Antibody Variants Against a Bacterial Type 12 Methyltransferase

Our target was a bacterial type 12 methyltransferase, or possibly one domain of it, and our binder was an antibody Fv. The site on the target consisted mostly of loops, together with an alanine-rich stretch of helix and an arginine and a histidine on strands.

The target sequence: MVDALPLRPGMRVIEIGRGPGAMAREIAARIGEGHVLAVDRSATAVKQAEAGCAAEIAAGRMSVREASAEDFALLPGEAPYDLAVAIRVGAFDGRFPAAGEQARPRLRAALVPGGKLYIDGGDPLREFPLSQ

The starting Fv: VH: QVQLVQSGAEVKKPGASVKVSCKAFGYTFTNLFIHWVRQAPGQGLEWVGVINPRYGKTRYAQKFQGRVTMTRDTSISTAYMELSRLRSDDTAVYYCARLVNGPHPTGFGYWGQGTMVTVSS VL: DIQMTQSPSSVSASVGDRVTIACQASQSIYNLLNWYQQRPGKAPQLLIYKASTLQSGVPSRFSGSGSGTDFTLTINSLQPEDFATYYCQQSRSGPRTFGGGTKLEIK

Structure prediction before any mutation:
């Protein structure tokens, strides 16, 4: 899964969705001095990720934020991200397409020009179009 | 208190190699990357490369590819930079540096004292 | 690699003056720009990160501004201890390149 992402050293990456931060931690290991922002709508998941990824967070390689994709925005003074990934997220996997439409401009604004969102359901990943 | 302590000055002949050490104190060594920056006499700062001390993975400035090797020994919290096939224009102070703590890595808040490497015939 | 251009290369000023130093990136680095002070014979010290955020312990007479490609370091009410060389550095992508430096000389 992570091996299918076009990761380069120093990238800034958003991971969207539930989880204790295991994928975000693996991405952080691949991008080196870059940064991974893990976004989850669940306050409980955020708190668990903060505890489980304390070393990565203290080092500045990872951060965790409570937000949904459809309401996401960069913080004031936050630089944009190079790419995004969302695995088994209902907004992007066909389960909640209205949420996906709301999220599209939010993620487009959070990414550098040409930045892409990758989702599950391909071989093994596919691009979710942000220009539509 | 975070501190980076470097090995002493070196004098080398052209064609030789030099290995500079950087010992880390006051934090968990494997948690933060060590960068190397050099400064020739009267000149500006030049980034040489970086090592992830947890995994040993490195990245070097293109100018130094094939001549620099960065390593570490986690048992003594020490990073190393070795530069081979030395030339007179490698004469410089070599610094190790670490980013400040925080959720968004920014600038080098911690520097070693510097190691003067002189390359002369 | 992202090229960083600093100007001027040197400046002379009197105690109490306001001094500005410019830094330009060859492509957008957003706000991912750091400023360092280096006194003769010493390692550099971080002054400002993320373009405008003062590092802990840095006097408030230092300020940074800018985003994208154009950045400025300002020293208000110059003090004798501000005699140093100042460097900008981008942290957008590796290698983390520095500007050529600006030597500040006190008259």
């Amino acid at each position: 899964m992570v091996d299918a992402l076009p990761l380069r050293p120093g990238m800034r990456v958003i991971e969207i969705g539930r989880g204790p931060g295991a994928m975000a931690r693996e991405i952080a290991a691949r991008i080196g001095e870059g940064h991974v922002l893990a976004v989850d709508r669940s306050a409980t998941a955020v708190k668990q990720a903060e505890a489980g990824c304390a070393a990565e967070i203290a080092a500045g390689r990872m951060s965790v934020r409570e937000a949904s994709a459809e309401d996401f925005a960069l913080l004031p003074g936050e630089a944009p991200y190079d790419l995004a990934v969302a695995i088994r997220v209902g907004a992007f996997d066909g389960r909640f397409p209205a949420a996906g439409e709301q999220a599209r401009p939010r993620l487009r604004a959070a990414l550098v020009p040409g930045g892409k969102l990758y989702i599950d359901g391909g071989d093994p990943l596919r691009e979710f179009p942000l220009s539509q | 208190q975070v501190q980076l302590v470097q090995s002493g000055a070196e004098v080398k002949k052209p064609g030789a190699s030099v290995k500079v050490s950087c010992k880390a104190f006051g934090y968990t060594f494997t948690n933060l990357f060590i960068h190397w920056v050099r400064q020739a006499p009267g000149q500006g700062l030049e980034w040489v490369g970086v090592i992830n001390p947890r995994y040993g993975k490195t990245r070097y400035a293109q100018k130094f590819q094939g001549r620099v090797t960065m390593t570490r020994d986690t048992s003594i919290s020490t990073a190393y930079m070795e530069l081979s096939r030395l030339r007179s224009d490698d004469t410089a102070v070599y610094y190790c540096a670490r980013l400040v703590n925080g959720p968004h890595p920014t600038g080098f808040g911690y520097w070693g004292q510097g190691t003067m490497v002189t390359v002369s015939s | 690699d992202i090229q960083m251009t600093q100007s001027p290369s040197s400046v002379s000023a009197s105690v109490g003056d306001r001094v500005t130093i410019a830094c330009q990136a060859s492509q957008s680095i957003y706000n991912l720009l750091n400023w360092y002070q280096q006194r003769p014979g010493k390692a550099p010290q971080l002054l400002i990160y993320k373009a405008s955020t003062l590092q802990s312990g840095v006097p408030s007479r230092f300020s940074g501004s800018g985003s994208g490609t154009d950045f400025t370091l300002t020293i208000n009410s110059l003090q004798p201890e501000d005699f140093a060389t100042y460097y900008c550095q981008q942290s957008r992508s590796g290698p983390r390149t520095f500007g050529g430096g600006t030597k500040l000389e006190i008259k």

Numbering runs sequentially along each chain and follows no antibody scheme. Every structure and every change in binding here was predicted by computation, and none was measured.

At the start, VH lay against the target's helical Ala59, the loop residues Pro9, Gly32, Glu33, Gly60 and Arg61, and the strand residue His35. VL met the target's loop residues Gly77, Ala79, Pro80, Asp82 and Val112. Each round was built on the best design so far, which we will call the parent, and was compared with it.

1. VL Arg92 to Tyr, in CDR-L3, scored far below the parent. The arginine had formed a salt bridge with target Asp82, and with tyrosine the complex could not be placed reliably. A neutral ring cannot supply the charge that pairs with an aspartate, which probably explains the loss. Arg92 stayed.

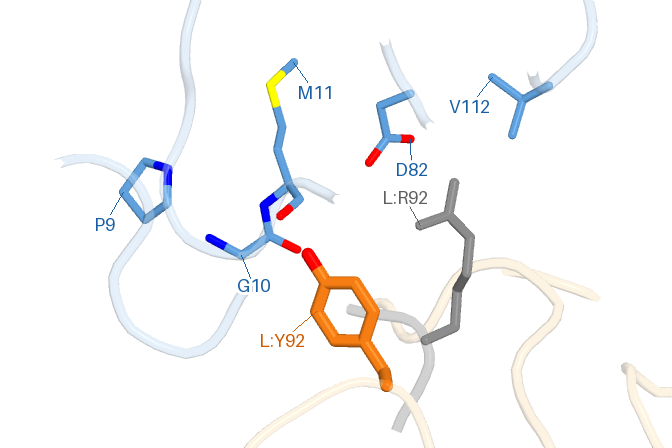
VL Arg92 to Tyr near target Pro9, Asp82 and Val112, with the old side chain in gray, the new one in orange and target residues in blue. These views use one predicted model apiece and draw its polar contacts as dashes; the text goes by what most predictions agree on, which may be fewer bonds.

2. VH Pro105 to Thr, in CDR-H3, was predicted to be damaging. The proline had rested against target Gly60, while the threonine variant gave no dependable structure to inspect. Proline restricts the backbone and offers a compact nonpolar surface, and losing either could have mattered. The parent was kept.

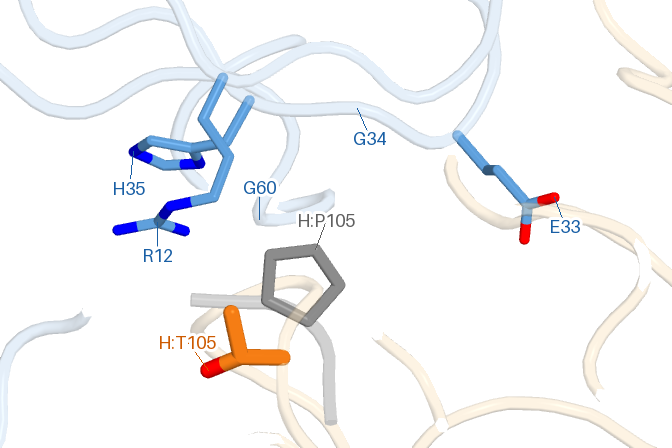
VH Pro105 to Thr, with target Glu33, Gly34, His35 and Gly60.

3. With VH His104 to Pro, next door in CDR-H3, the modelled interaction got weaker. The histidine had made no consistent contact with the target, whereas the proline leaned on target Gly60 and hydrogen-bonded through its backbone to target Arg12. These added contacts do not explain the decline, and the mutation was dropped.

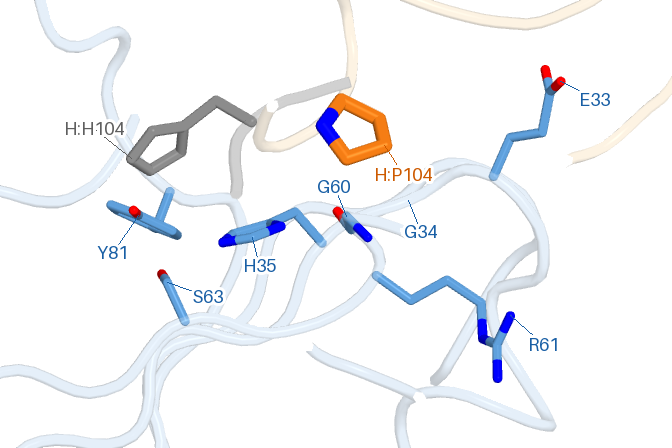
VH His104 to Pro among target Gly34, His35, Gly60 and Arg61.

4. VH Gly102 to Gln, also in CDR-H3, was predicted to be strongly deleterious. The glycine had only grazed target Ile57, Ala59 and Gly60, and the variant's position on the target was uncertain. Glutamine may have suited this version of the loop poorly, but such light contacts offer no clear reason. The starting design remained the parent.

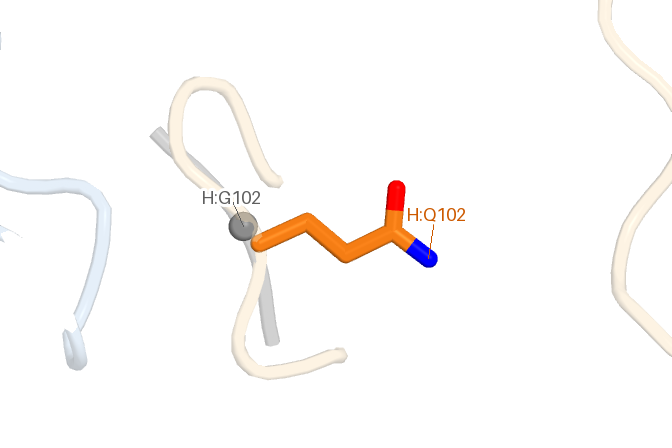
VH Gly102 to Gln, with no target residue near enough to be drawn.

5. VL Arg92 to Phe was predicted to bind much more weakly. The salt bridge to target Asp82 was given up, and no trustworthy arrangement of the complex emerged. An aromatic ring had now fared badly here with or without a hydroxyl, which strengthened the inference that the positive charge mattered. The arginine was retained.

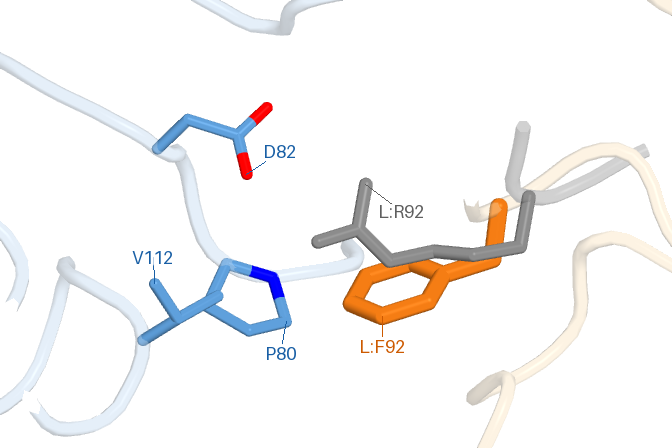
VL Arg92 to Phe beside target Pro80, Asp82 and Val112.

6. VH Leu32 to Met, in CDR-H1, scored above the parent. Both side chains sat against Ala59 in the target's helix, so the partner had not changed. Methionine is longer than leucine, unbranched and more flexible, and it may have settled more comfortably over the alanine's small methyl group. Met32 was carried forward.

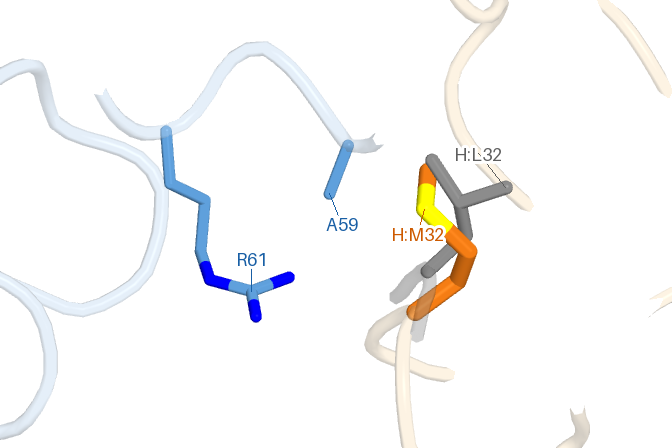
VH Leu32 to Met, with target Ala59 and Arg61.

7. VH Asn101 to Pro, in CDR-H3, was predicted to be beneficial. The asparagine had lacked a lasting partner on the target, while the proline joined VH Met32 against target Ala59. Nearby contacts shifted too. The backbone of VH Pro103 regained a hydrogen bond to target His35 seen in the starting design, as VH His104 came off that same histidine and VH Pro105 came off target Gly60. Extra nonpolar cover for the alanine and a stiffer loop are both plausible reasons for the gain. This variant became the parent.

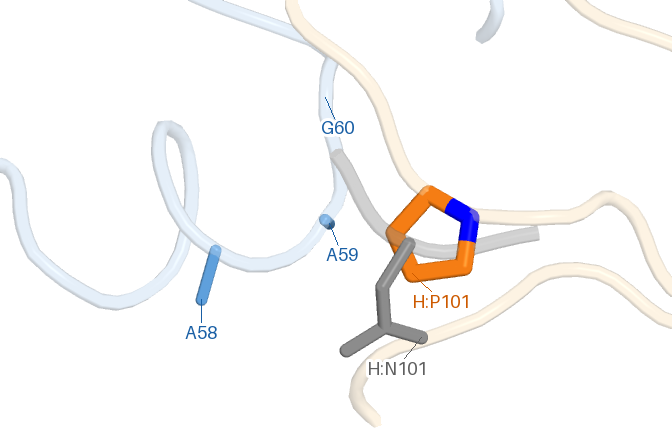
VH Asn101 to Pro alongside target Ala58, Ala59 and Gly60.

8. This round paired VH Met32 to Leu with VH His104 to Gly, and the modelled interaction got much weaker. Leucine met target Ala59, as methionine had. Where the histidine had brushed target Arg12, His35 and Gly60, the glycine backbone hydrogen-bonded to Arg12, His35 and the backbone of Gly60. However, VH Pro101 lost its contact with target Ala59, and VH Pro103 lost its bond to target His35. Round 6 suggested that the return to leucine carried a cost, but this pair alone could not apportion the loss. The parent stood.

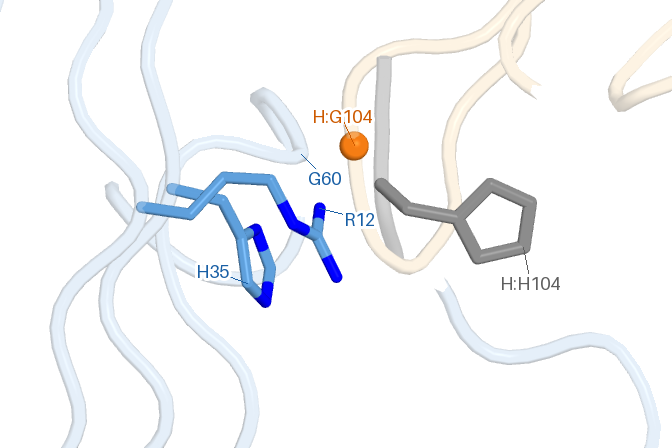
VH His104 to Gly, one of the paired mutations, with target Arg12, His35 and Gly60.

9. VH Pro101 to Tyr, together with VL Leu32 to Asp in CDR-L1, was predicted to be severely damaging. The proline had covered target Ala59 and the leucine target Ala79, and neither replacement could be located with confidence. A bulky ring may have crowded the helix, and burying a carboxylate against an alanine is generally costly. Either or both could have been responsible, and neither was kept.

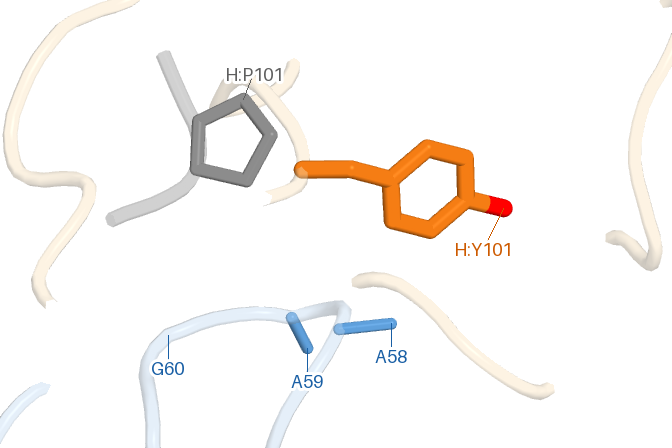
VH Pro101 to Tyr near target Ala58, Ala59 and Gly60.

10. VH His104 to Gly, now on its own, scored below the parent. The histidine's faint contacts again gave way to backbone hydrogen bonds with target Arg12, His35 and Gly60, and VH Pro103 again lost its bond to target His35. The new bonds apparently did not repay that loss or the added flexibility of glycine. The decline was smaller than in round 8, consistent with an advantage for methionine at VH position 32. The parent was unchanged.

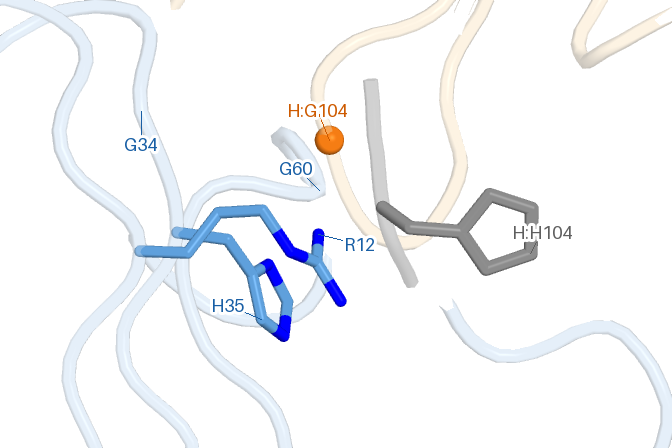
VH His104 to Gly, with target Arg12, Gly34, His35 and Gly60.

11. The variant combining VH Gly102 to Lys with VH His104 to Gly was predicted to bind more tightly. The new glycine made the same backbone bonds to target Arg12, His35 and Gly60, while the lysine, like the glycine it replaced, only skimmed target Ala59 and Gly60. VH Phe33 left target Arg61, and VH Pro103 lost its bond to target His35. Compare this with round 10: the only difference was the lysine, so it helped when Gly104 was present, although its contacts do not show why. Perhaps removing one glycine offset the flexibility of adding another. Lysine was never tried alone, and both mutations passed into the new parent.

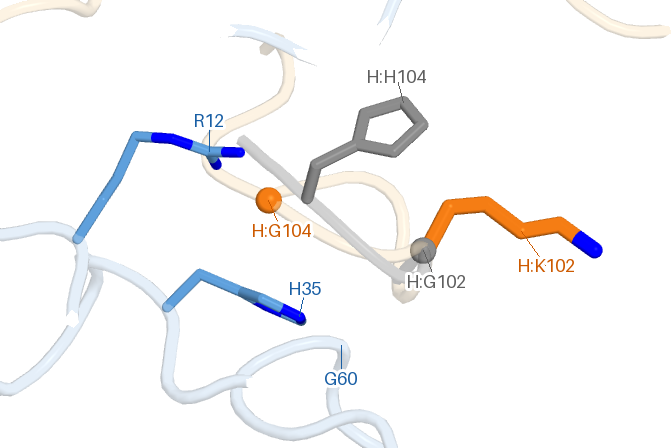
VH Gly102 to Lys and VH His104 to Gly, with target Arg12, His35 and Gly60.

12. VH Leu99 to Asp in CDR-H3, with VL Tyr30 to Ile in CDR-L1, scored far below the parent. The leucine had lain against target Glu33, but the aspartate held no stable contact, possibly because the carboxylates repelled each other. The tyrosine had spanned target Pro80 and Val112, whereas isoleucine touched Ala79 and Pro80. Elsewhere, VH Phe33 picked up target Arg61 and VH Pro105 picked up target Gly34, but VH Pro101 left target Ala59 and VH Arg54 approached the like charge of target Arg61. The effects of the two mutations could not be separated, and both were discarded.

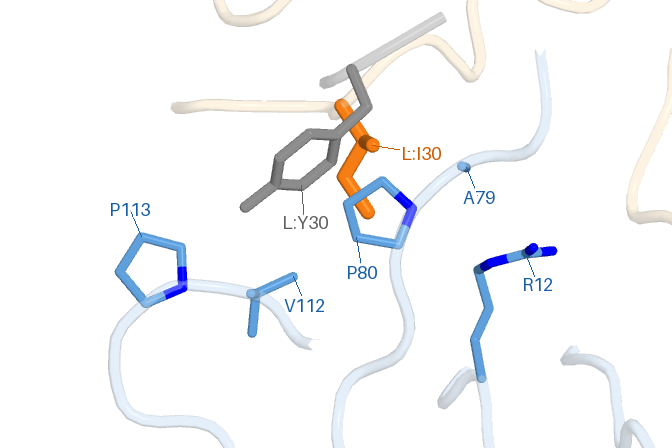
VL Tyr30 to Ile among target Ala79, Pro80, Val112 and Pro113.

13. VL Asn31 to Ser, in CDR-L1, was predicted to be neutral. Serine hydrogen-bonded to the backbone of target Gly77 just as asparagine had, so either small polar side chain seemed able to do the job. With no clear gain, the parent kept its asparagine.

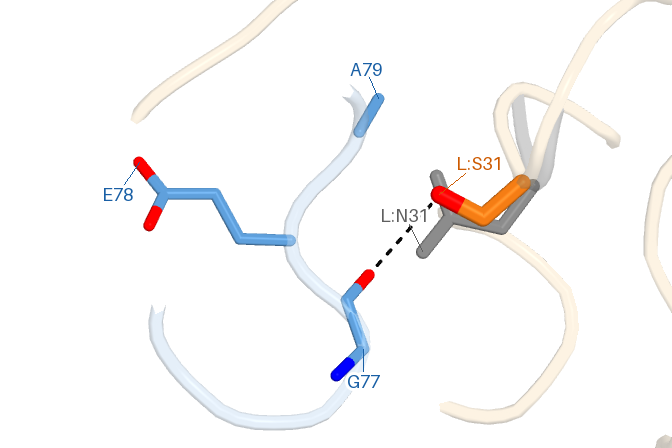
VL Asn31 to Ser beside target Gly77, Glu78 and Ala79.

14. VH Phe33 to Gln, in CDR-H1, was predicted to be deleterious. The ring had pressed against target Gly32 and Glu33, which the glutamine scarcely reached. VH His35 and VH Leu99 also lost their packing against target Glu33, although VH Arg59 gained a salt bridge to it. The ring probably helped organize a snug fit around the glutamate, and the new charge pair did not seem to make up for it. Phe33 stayed.

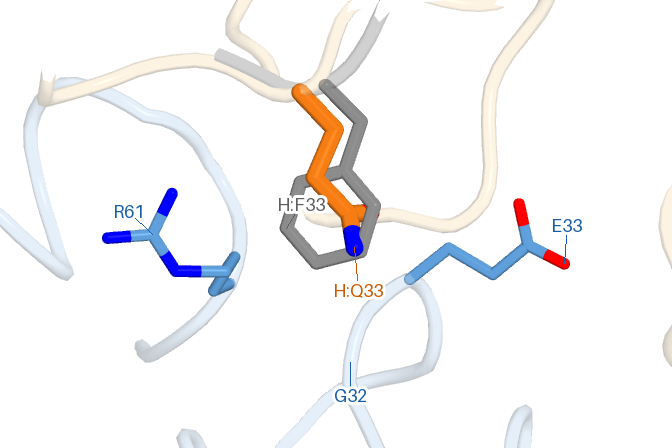
VH Phe33 to Gln, with target Gly32, Glu33 and Arg61.

15. VL Tyr30 to Phe was predicted to be tolerated, scoring about level with the parent. Phenylalanine covered target Pro80 and Val112 as tyrosine had, and VH Phe33 regained contact with target Arg61. This suggested that the ring supplied the contact and the hydroxyl added little. The parent was retained.

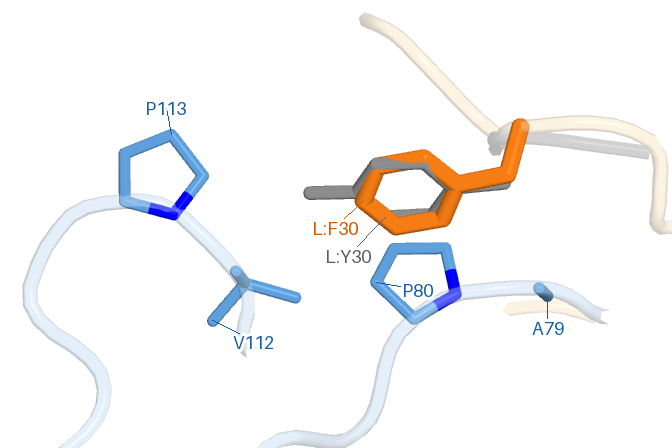
VL Tyr30 to Phe near target Ala79, Pro80, Val112 and Pro113.

The best design of the series was the one from round 11, which scored far above the start and had a confidently predicted interface. It carried Leu32 to Met, Asn101 to Pro, Gly102 to Lys and His104 to Gly, all in VH, with VL unchanged.

Its sequence: VH: QVQLVQSGAEVKKPGASVKVSCKAFGYTFTNMFIHWVRQAPGQGLEWVGVINPRYGKTRYAQKFQGRVTMTRDTSISTAYMELSRLRSDDTAVYYCARLVPKPGPTGFGYWGQGTMVTVSS VL: DIQMTQSPSSVSASVGDRVTIACQASQSIYNLLNWYQQRPGKAPQLLIYKASTLQSGVPSRFSGSGSGTDFTLTINSLQPEDFATYYCQQSRSGPRTFGGGTKLEIK

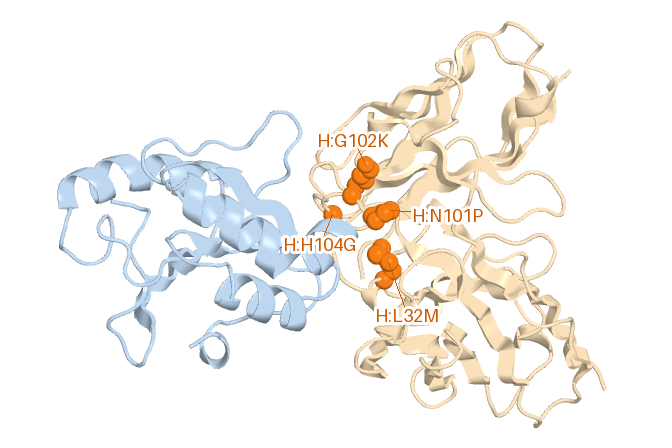
The whole final complex, with the target in pale blue, the binder in pale orange and the side chains that differ from the start as orange spheres.

So what did this target want from a binder? On the VL side, the predictions favored a positive charge, Arg92, opposite target Asp82. They accepted either tyrosine or phenylalanine at VL position 30 over target Pro80 and Val112, and either asparagine or serine at VL position 31 for the backbone of target Gly77. Nonpolar VL Leu32 remained against target Ala79.

On the VH side, they favored nonpolar Met32 and Pro101 against target Ala59, and aromatic Phe33 over target Gly32 and Glu33, with VH His35 and Leu99 close around that glutamate. In CDR-H3, they preferred proline to threonine at position 105. They favored VH Gly104, with its backbone bonds to target Arg12, His35 and Gly60, only when VH Lys102 came with it.

The predictions argued against aromatic rings at VL position 92, glutamine at VH positions 33 and 102, and proline at VH position 104. Aspartate at VH position 99 or VL position 32, tyrosine at VH position 101 and isoleucine at VL position 30 also deserve caution, though each was tried only in a pair. Added hydrogen bonds or a new salt bridge did not by themselves ensure tighter predicted binding, and were best judged alongside the contacts lost around them.